# Design review: a minibinder against methanesulfonate monooxygenase

A tryptophan on a strand of the target, methanesulfonate monooxygenase from Pseudomonadota, was the most distinctive residue of this binding site. The site also took in a helix rich in acidic and amide side chains, and loops that mixed hydrophobic patches with charged groups.

Target sequence: MTAGDGDIGALVYRTCLLLDAERFDDYLALCSADFRYRVKADSPELGKEMTWLDLDRNELADLLENVANHVRLPGRFTRQATVYAIERDDAAAAAAVTTSLIVVYTDLDGVSRLFASGRYLDTVALAGPAPQLAARTVWLDTRDLGPGSHVPL

Starting binder, 84 residues: GLEERKKKLAKLRKEAYKVVEETEELVKPFPEEDKEWFEAYKKAVLKALKEAEEDVTKESLGQLGVQIVALAVFKFHLFYKARR

This is the structural model for those sequences.
Amino acid sequence: MTAGDGDIGALVYRTCLLLDAERFDDYLALCSADFRYRVKADSPELGKEMTWLDLDRNELADLLENVANHVRLPGRFTRQATVYAIERDDAAAAAAVTTSLIVVYTDLDGVSRLFASGRYLDTVALAGPAPQLAARTVWLDTRDLGPGSHVPL
Amino acid sequence: GLEERKKKLAKLRKEAYKVVEETEELVKPFPEEDKEWFEAYKKAVLKALKEAEEDVTKESLGQLGVQIVALAVFKFHLFYKARR
Repeated sequence: MTAGDGDIGALVYRTCLLLDAERFDDYLALCSADFRYRVKADSPELGKEMTWLDLDRNELADLLENVANHVRLPGRFTRQATVYAIERDDAAAAAAVTTSLIVVYTDLDGVSRLFASGRYLDTVALAGPAPQLAARTVWLDTRDLGPGSHVPL
Repeated sequence: GLEERKKKLAKLRKEAYKVVEETEELVKPFPEEDKEWFEAYKKAVLKALKEAEEDVTKESLGQLGVQIVALAVFKFHLFYKARR
């Protein structure tokens, strides 16, 4: 079975919906066994690149199991995502996907605000029966995430 | 093994105390709301540290690492807030 670009884009959008719904076990089910998750930001005002998270699949799963222990905002995060580019590598049975990302936070009073701006740089594995997310780097434009930030992005 | 995990615990303990101390100093001139956020992050870090010291596993070390990062993100929030 050969996944098309539509299937690859749909995978990205499914991850966003599952993360918005905080259905983390279902999110992980879309990820490959060797999944690697990173959150990065480049801070020109500090002259440095920050790596907030660099986790393998097991480390991410442990983080997600312990969400109740995280300092969190009480409202909801929703993602607005647009897949801008899919670059297939047939020899590697993989695709590199660039997605523009806006994360909106909506508080308990129903007020929505911009939480974060950035991109997903994804590797999608195509060798199995369905596409799987093999790597995701969240590259943040936003360097100030404020208190109560929700991980993963 | 166990010796590797204990070595990582010692490193993360130092990092935890450092980020708590630095953020505690940084938050002093901020409004009470920011201090309340800091106290919540401090509690989370120290709880994760206590749990890792009681049972040093890959899981407890991972949780401690994540809580240290969460407080570090809040520290940078205060840094940026002070610039505004």

Nothing was tested in the laboratory, so all structures and effects on binding are computed predictions.

The binder met the target mainly through its second and third helices. Each round made substitutions in the current lead, the highest-ranking design up to that point, which was initially the starting sequence.

## Round 1: His77Leu

His77, on the binder's third helix, was replaced with leucine. The histidine had formed a hydrogen bond with target Asp144 and rested against that residue, Gly146 and Pro147.

The variant ranked far lower and was set aside. It could not be placed reliably on the target, so its contacts were unknown. A leucine side chain cannot form hydrogen bonds, and losing the link to Asp144 was a plausible cause.

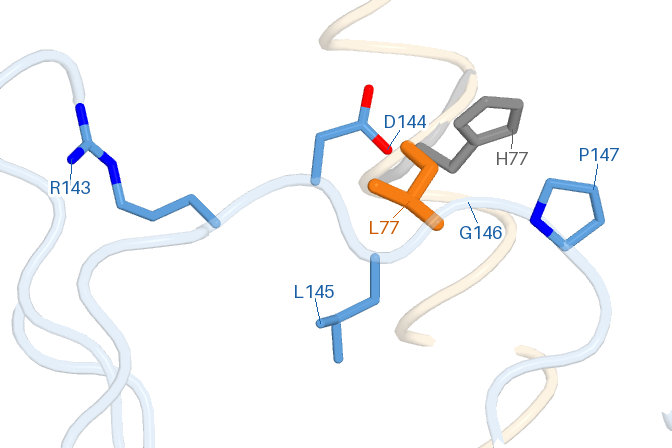
His77Leu laid onto the earlier design's pose, with the old side chain gray, the new one orange and target residues Arg143 to Pro147 blue. Each close-up shows one of several predicted models, with close polar atoms joined by dashes; the text counts only contacts that most of the models share.

## Round 2: Trp37Phe and Tyr41Asn

On the binder's second helix, Trp37 became phenylalanine and Tyr41 became asparagine. The tryptophan had spanned target Val71, Leu73, Pro147 and Gly148, while the tyrosine had touched Val71 and hydrogen-bonded to the Gly148 backbone.

This pair ranked far below the current lead. Phe37 kept target Val71 and Pro147 but lost Leu73 and Gly148, and Asn41 only grazed Val71. The smaller side chains probably bridged the two target loops less well, although the loss could not be divided between them.

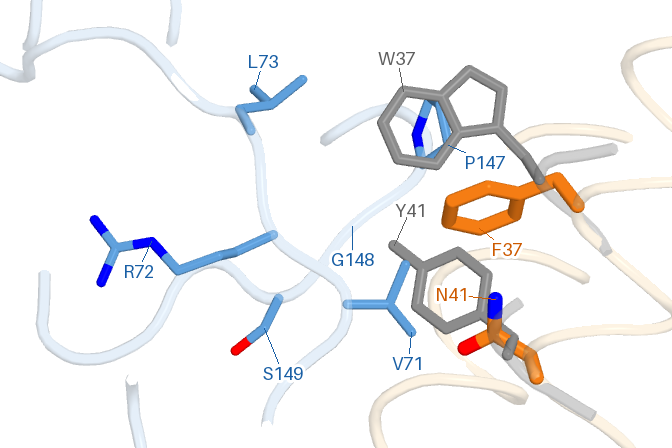
Trp37Phe and Tyr41Asn beside target Val71, Leu73, Pro147 and Gly148.

## Round 3: Ala40Gly

Glycine replaced binder Ala40, whose methyl group had projected from the second helix onto target Val71.

The design ranked lower and was dropped. Gly40 made no lasting contact with the target. The missing methyl group may have left Val71 less well covered, and glycine's flexibility may also have loosened the helix.

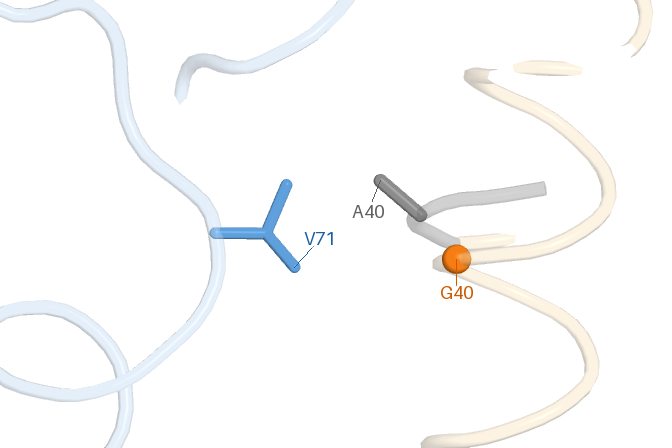
Ala40Gly opposite target Val71.

## Round 4: Lys47Arg and Arg83Lys

Binder Lys47 became arginine and Arg83 became lysine. The first, on the second helix, had no consistent partner on the target, and the second, at the end of the third helix, only brushed target Glu45.

The ranking was essentially unchanged, and the current lead stayed. Arg47 still had no steady partner, and Lys83 made the same marginal contact. Both substitutions preserved a positive charge outside the main interface, which probably explained the tolerance.

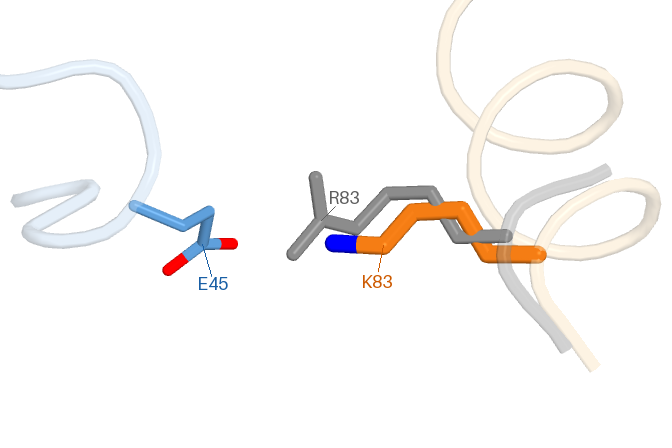
Arg83Lys near target Glu45.

## Round 5: Phe74Trp

Phe74, which lay against target Pro147 from the binder's third helix, was enlarged to tryptophan.

The variant ranked about level with the current lead and was not adopted. Trp74 still met Pro147, while other contacts shifted. Binder Trp37 traded target Gly148 for Arg72, binder Tyr41 reached target Pro147, and binder Val66 reached target Asp62. Binder Gln63 and Val69 lost target Asn66 and Trp52, respectively. The larger ring seemed to redistribute contacts without a net benefit.

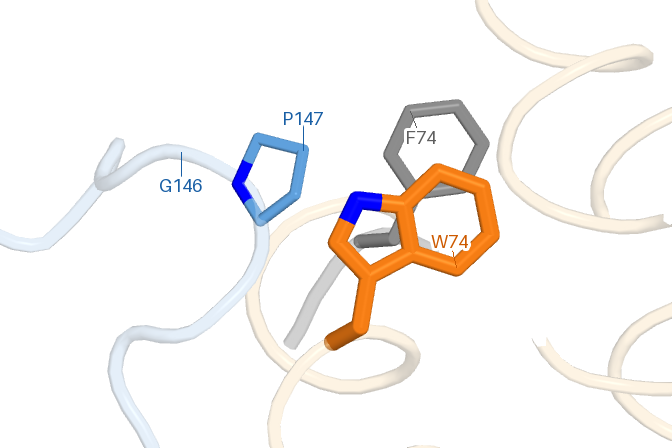
Phe74Trp beside target Gly146 and Pro147.

## Round 6: Tyr80Ser

Serine replaced Tyr80, near the end of the binder's third helix. The tyrosine had hydrogen-bonded to target Ser43 and Glu45 and lain against Glu45, Arg143 and Asp144.

The result ranked far lower, and no dependable binding geometry emerged. Serine retains a hydroxyl group, but it was probably too short to reach across this polar patch.

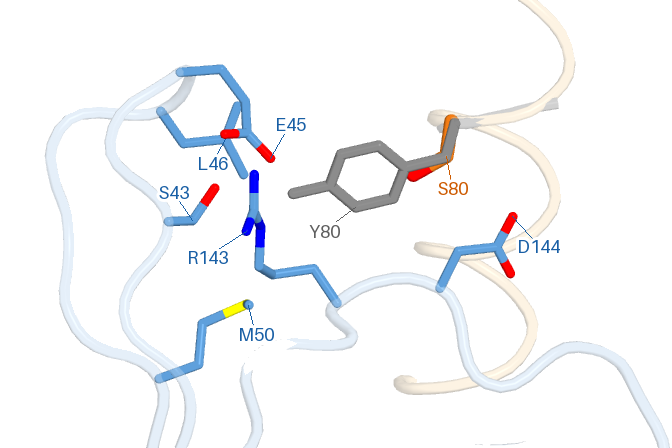
Tyr80Ser laid onto the earlier design's pose, among target Ser43, Glu45, Arg143 and Asp144.

## Round 7: Val73Phe

Binder Val73, on the third helix, was changed to phenylalanine. The valine had nestled against target Trp52 and Leu145.

This substitution ranked far lower than the current lead. Phe73 kept Trp52 but lost Leu145, and binder Val69 came away from Trp52. Binder Gln63 gained a hydrogen bond and packing with target Asn69, and binder Val66 met target Asn66. The ring may have fitted the valine's space poorly and shifted the helix.

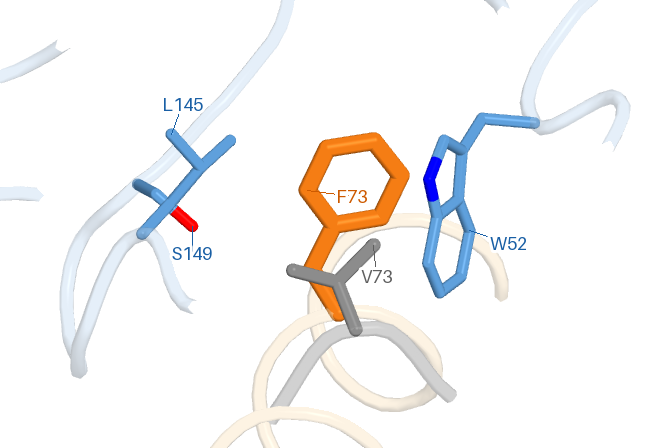
Val73Phe with target Trp52, Leu145 and Ser149.

## Round 8: Trp37Ala and Glu59Lys

Binder Trp37 was cut back to alanine, and binder Glu59, on the third helix, became lysine. The tryptophan had covered the target loops around Val71 and Pro147, and the glutamate had sat near the like charge of target Asp62.

Together they ranked lower, and neither was kept. Ala37 had no stable contact with the target, while Lys59 formed a salt bridge with target Glu65. The lost packing probably outweighed any electrostatic gain, but the lysine was not tested alone.

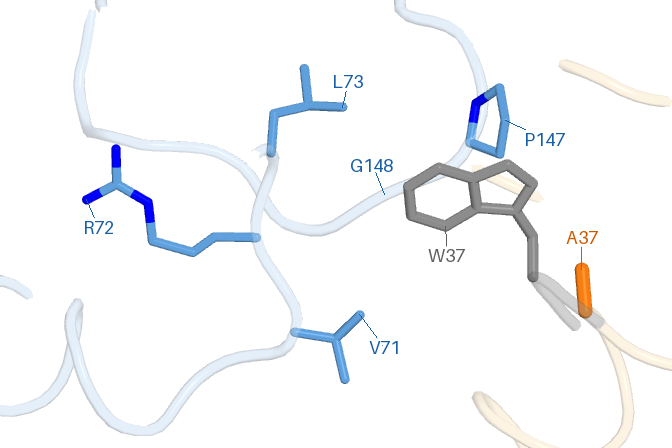
Trp37Ala facing target Val71, Leu73, Pro147 and Gly148.

## Round 9: Val73Trp

Tryptophan was placed at binder position 73, where valine had touched target Trp52 and Leu145.

The design ranked lower, so valine stayed. Trp73 kept both partners and also reached target Val151, while binder Val69 again lost Trp52. The penalty was milder than with phenylalanine, so size alone was not the explanation. Keeping Leu145 and adding Val151 may have partly compensated for an awkward fit.

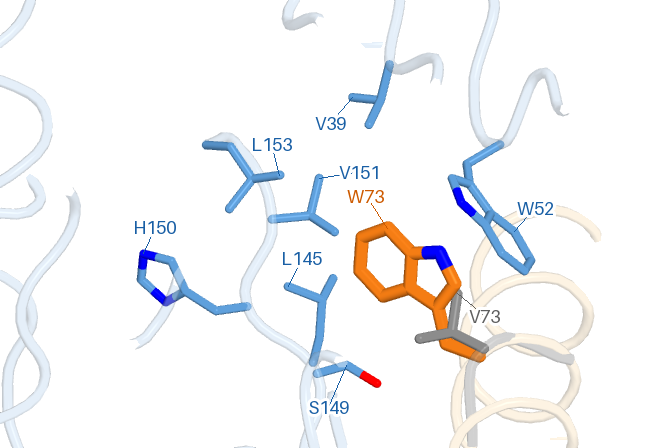
Val73Trp among target Trp52, Leu145 and Val151.

## Round 10: Trp37Ser and Gln67Met

Binder Trp37 became serine, and Gln67 on the third helix became methionine. The tryptophan had bridged the target's Val71 and Pro147 loops, whereas the glutamine had only skimmed target Asn69 and His70.

The variant ranked far lower. Met67 settled against His70, but Ser37 made no sustained contact, and binder Gln63 lost target Asn66. Every variant lacking Trp37 had fallen in rank, which suggested that its broad ring mattered, although each also carried a second substitution.

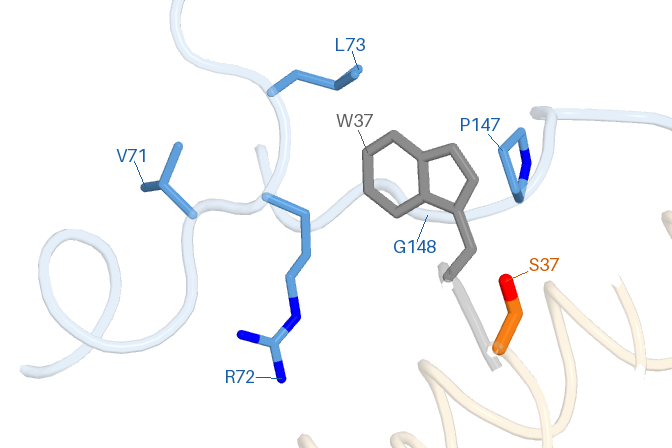
Trp37Ser beside target Val71, Leu73, Pro147 and Gly148.

## Round 11: Tyr80Asn

Asparagine replaced binder Tyr80, which had linked target Ser43 and Glu45 with the loop carrying Arg143 and Asp144.

It ranked far below the current lead. Asn80 touched only Arg143, hydrogen-bonding to its backbone. Binder Arg83 gained a salt bridge with target Glu45, and binder Val73 lost target Leu145. Like serine, asparagine was polar but apparently too short to span the patch.

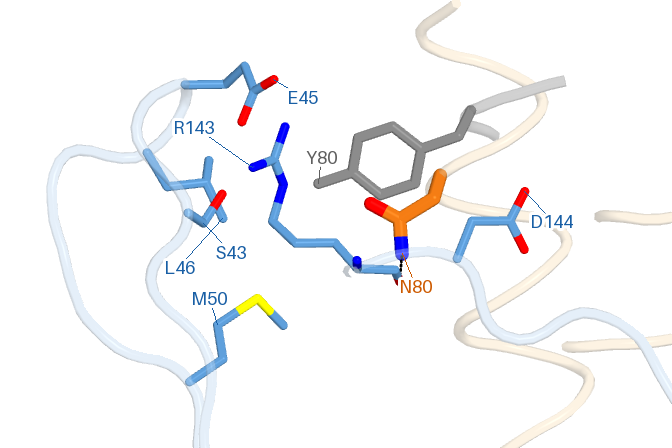
Tyr80Asn with target Ser43, Glu45, Arg143 and Asp144.

## Round 12: Val66Ala

Val66, on the binder's third helix, was shortened to alanine. It had rested on Leu63 of the target helix.

The rank barely moved, and valine was retained. Ala66 made only glancing contact with target Leu63, suggesting that this packing contributed little to predicted binding.

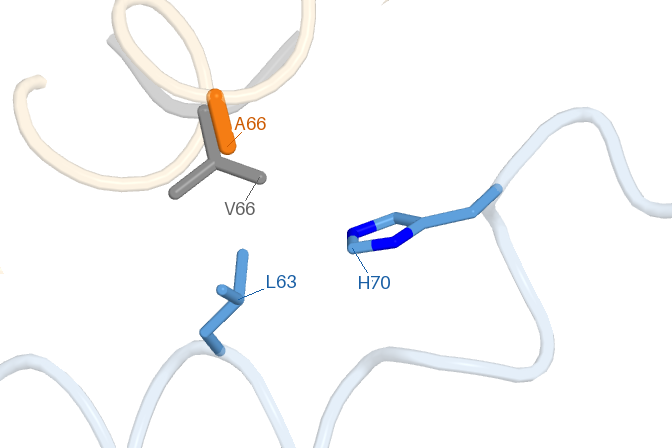
Val66Ala near target Leu63 and His70.

## Round 13: Gln63Leu

Leucine replaced binder Gln63, a third-helix residue that had lain against target Asn66.

The variant ranked higher and became the current lead. Binder Leu63 kept Asn66 and added target Asp62. Binder Glu59 also came against Asp62, and approached the like charge of target Glu65. Leucine favors helices and can cover the carbon portions of polar side chains, so a snugger fit may have outweighed that repulsion.

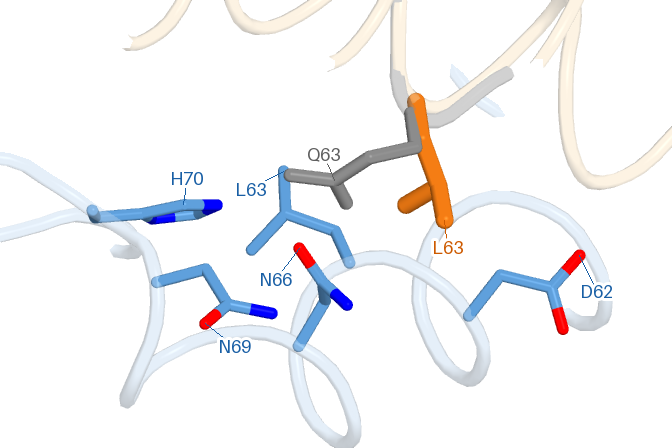
Gln63Leu beside target Asp62, Leu63 and Asn66.

## Round 14: Gly62Thr and Val69Ser

With Gln63Leu carried forward, binder Gly62 became threonine and Val69 became serine, both on the third helix. The glycine had no regular contact with the target, and the valine had leaned on target Trp52.

This combination ranked higher and took over as the current lead. Thr62 reached target Glu59, and Ser69 hydrogen-bonded to the Trp52 backbone. The added packing, the polar link to the strand, or both could have been responsible, since neither substitution was tried separately.

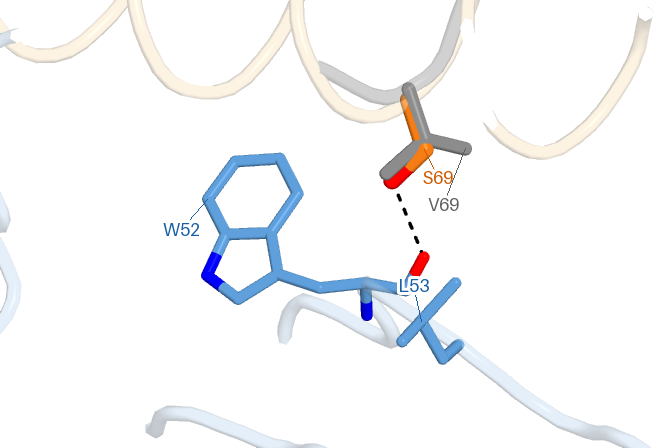
Val69Ser beside target Trp52 and Leu53.

## Round 15: Ala72Thr and Phe74Val

On the binder's third helix, Ala72 became threonine and Phe74 became valine. The alanine had scarcely reached target Trp52, and the phenylalanine had covered target Pro147.

The design ranked about even with the current lead, and neither substitution was carried forward. Thr72 lay against Trp52, and Val74 still met Pro147. Binder Tyr41 also reached Pro147, while binder Gln67 lost a hydrogen bond that it made to the target Asn69 backbone in the current lead. Position 74 appeared not to need an aromatic ring, though opposing effects could have cancelled.

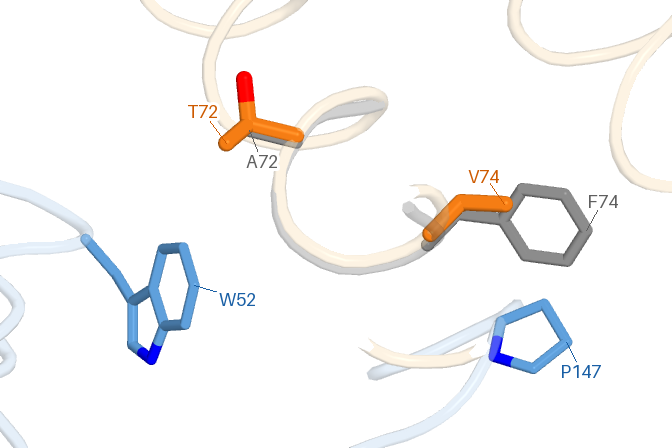
Phe74Val and Ala72Thr with target Pro147 and Trp52.

## Round 16: Tyr80Gln

Glutamine replaced binder Tyr80, the hydrogen-bond partner of target Ser43 and Glu45 and a neighbor of Arg143 and Asp144.

The ranking held roughly steady, and tyrosine stayed. Gln80 kept the hydrogen bond to Glu45 and touched both Glu45 and Asp144, while binder Phe76 gained contact with target Ser43, Arg143 and Asp144. Glutamine is longer than serine or asparagine, which may have let it span the patch with help from Phe76. The shorter residues had been tested in the starting design, however, so the comparison was imperfect.

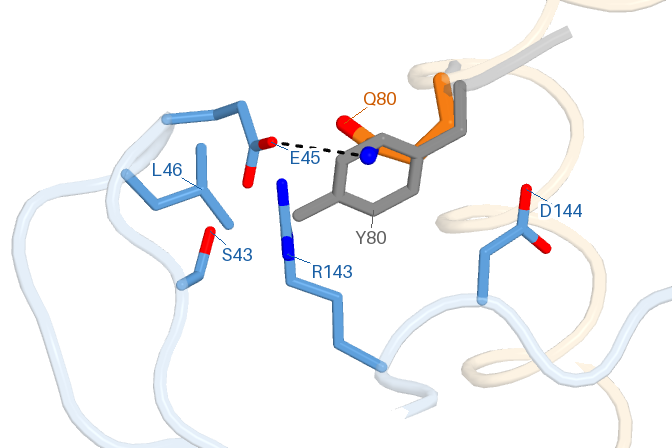
Tyr80Gln among target Ser43, Glu45, Arg143 and Asp144.

## The final design and what the target favored

The best design came from round 14. It carried Gly62Thr, Gln63Leu and Val69Ser, ranked far higher than the start and had a confidently predicted interface.

Final sequence: GLEERKKKLAKLRKEAYKVVEETEELVKPFPEEDKEWFEAYKKAVLKALKEAEEDVTKESLTLLGVQISALAVFKFHLFYKARR

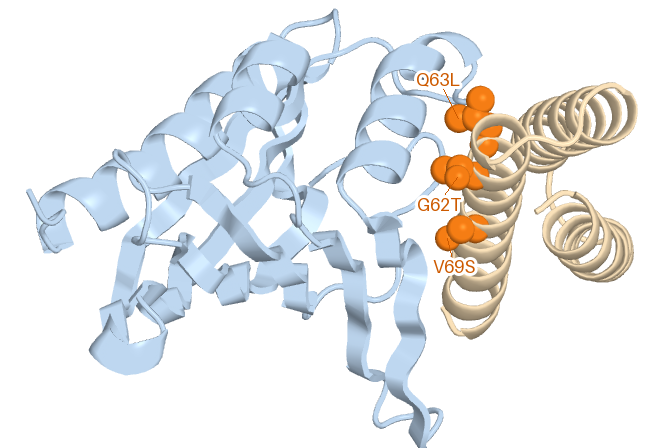
The final complex, with the target pale blue, the binder pale orange and the side chains that differ from the start as orange spheres.

On the binder's second helix, the predictions favored large aromatics, Trp37 and Tyr41, across the target loops around Val71 and Gly148, with the methyl group of Ala40 alongside. On the third helix they favored compact Val73 against target Trp52 and Leu145, and hydrogen-bonding His77 beside target Asp144. Binder position 80 appeared to need a polar side chain long enough to reach target Glu45, either tyrosine or glutamine.

Facing the target helix, leucine was preferred to glutamine at binder position 63. Binder Thr62 and Ser69 were favored as a pair, adding packing and a hydrogen bond to the target backbone. Binder positions 47, 66, 72, 74 and 83 tolerated the substitutions tried. The predictions argued against shrinking the second-helix aromatics, and against glycine at binder position 40, aromatic rings at 73, leucine at 77 and short polar side chains at 80.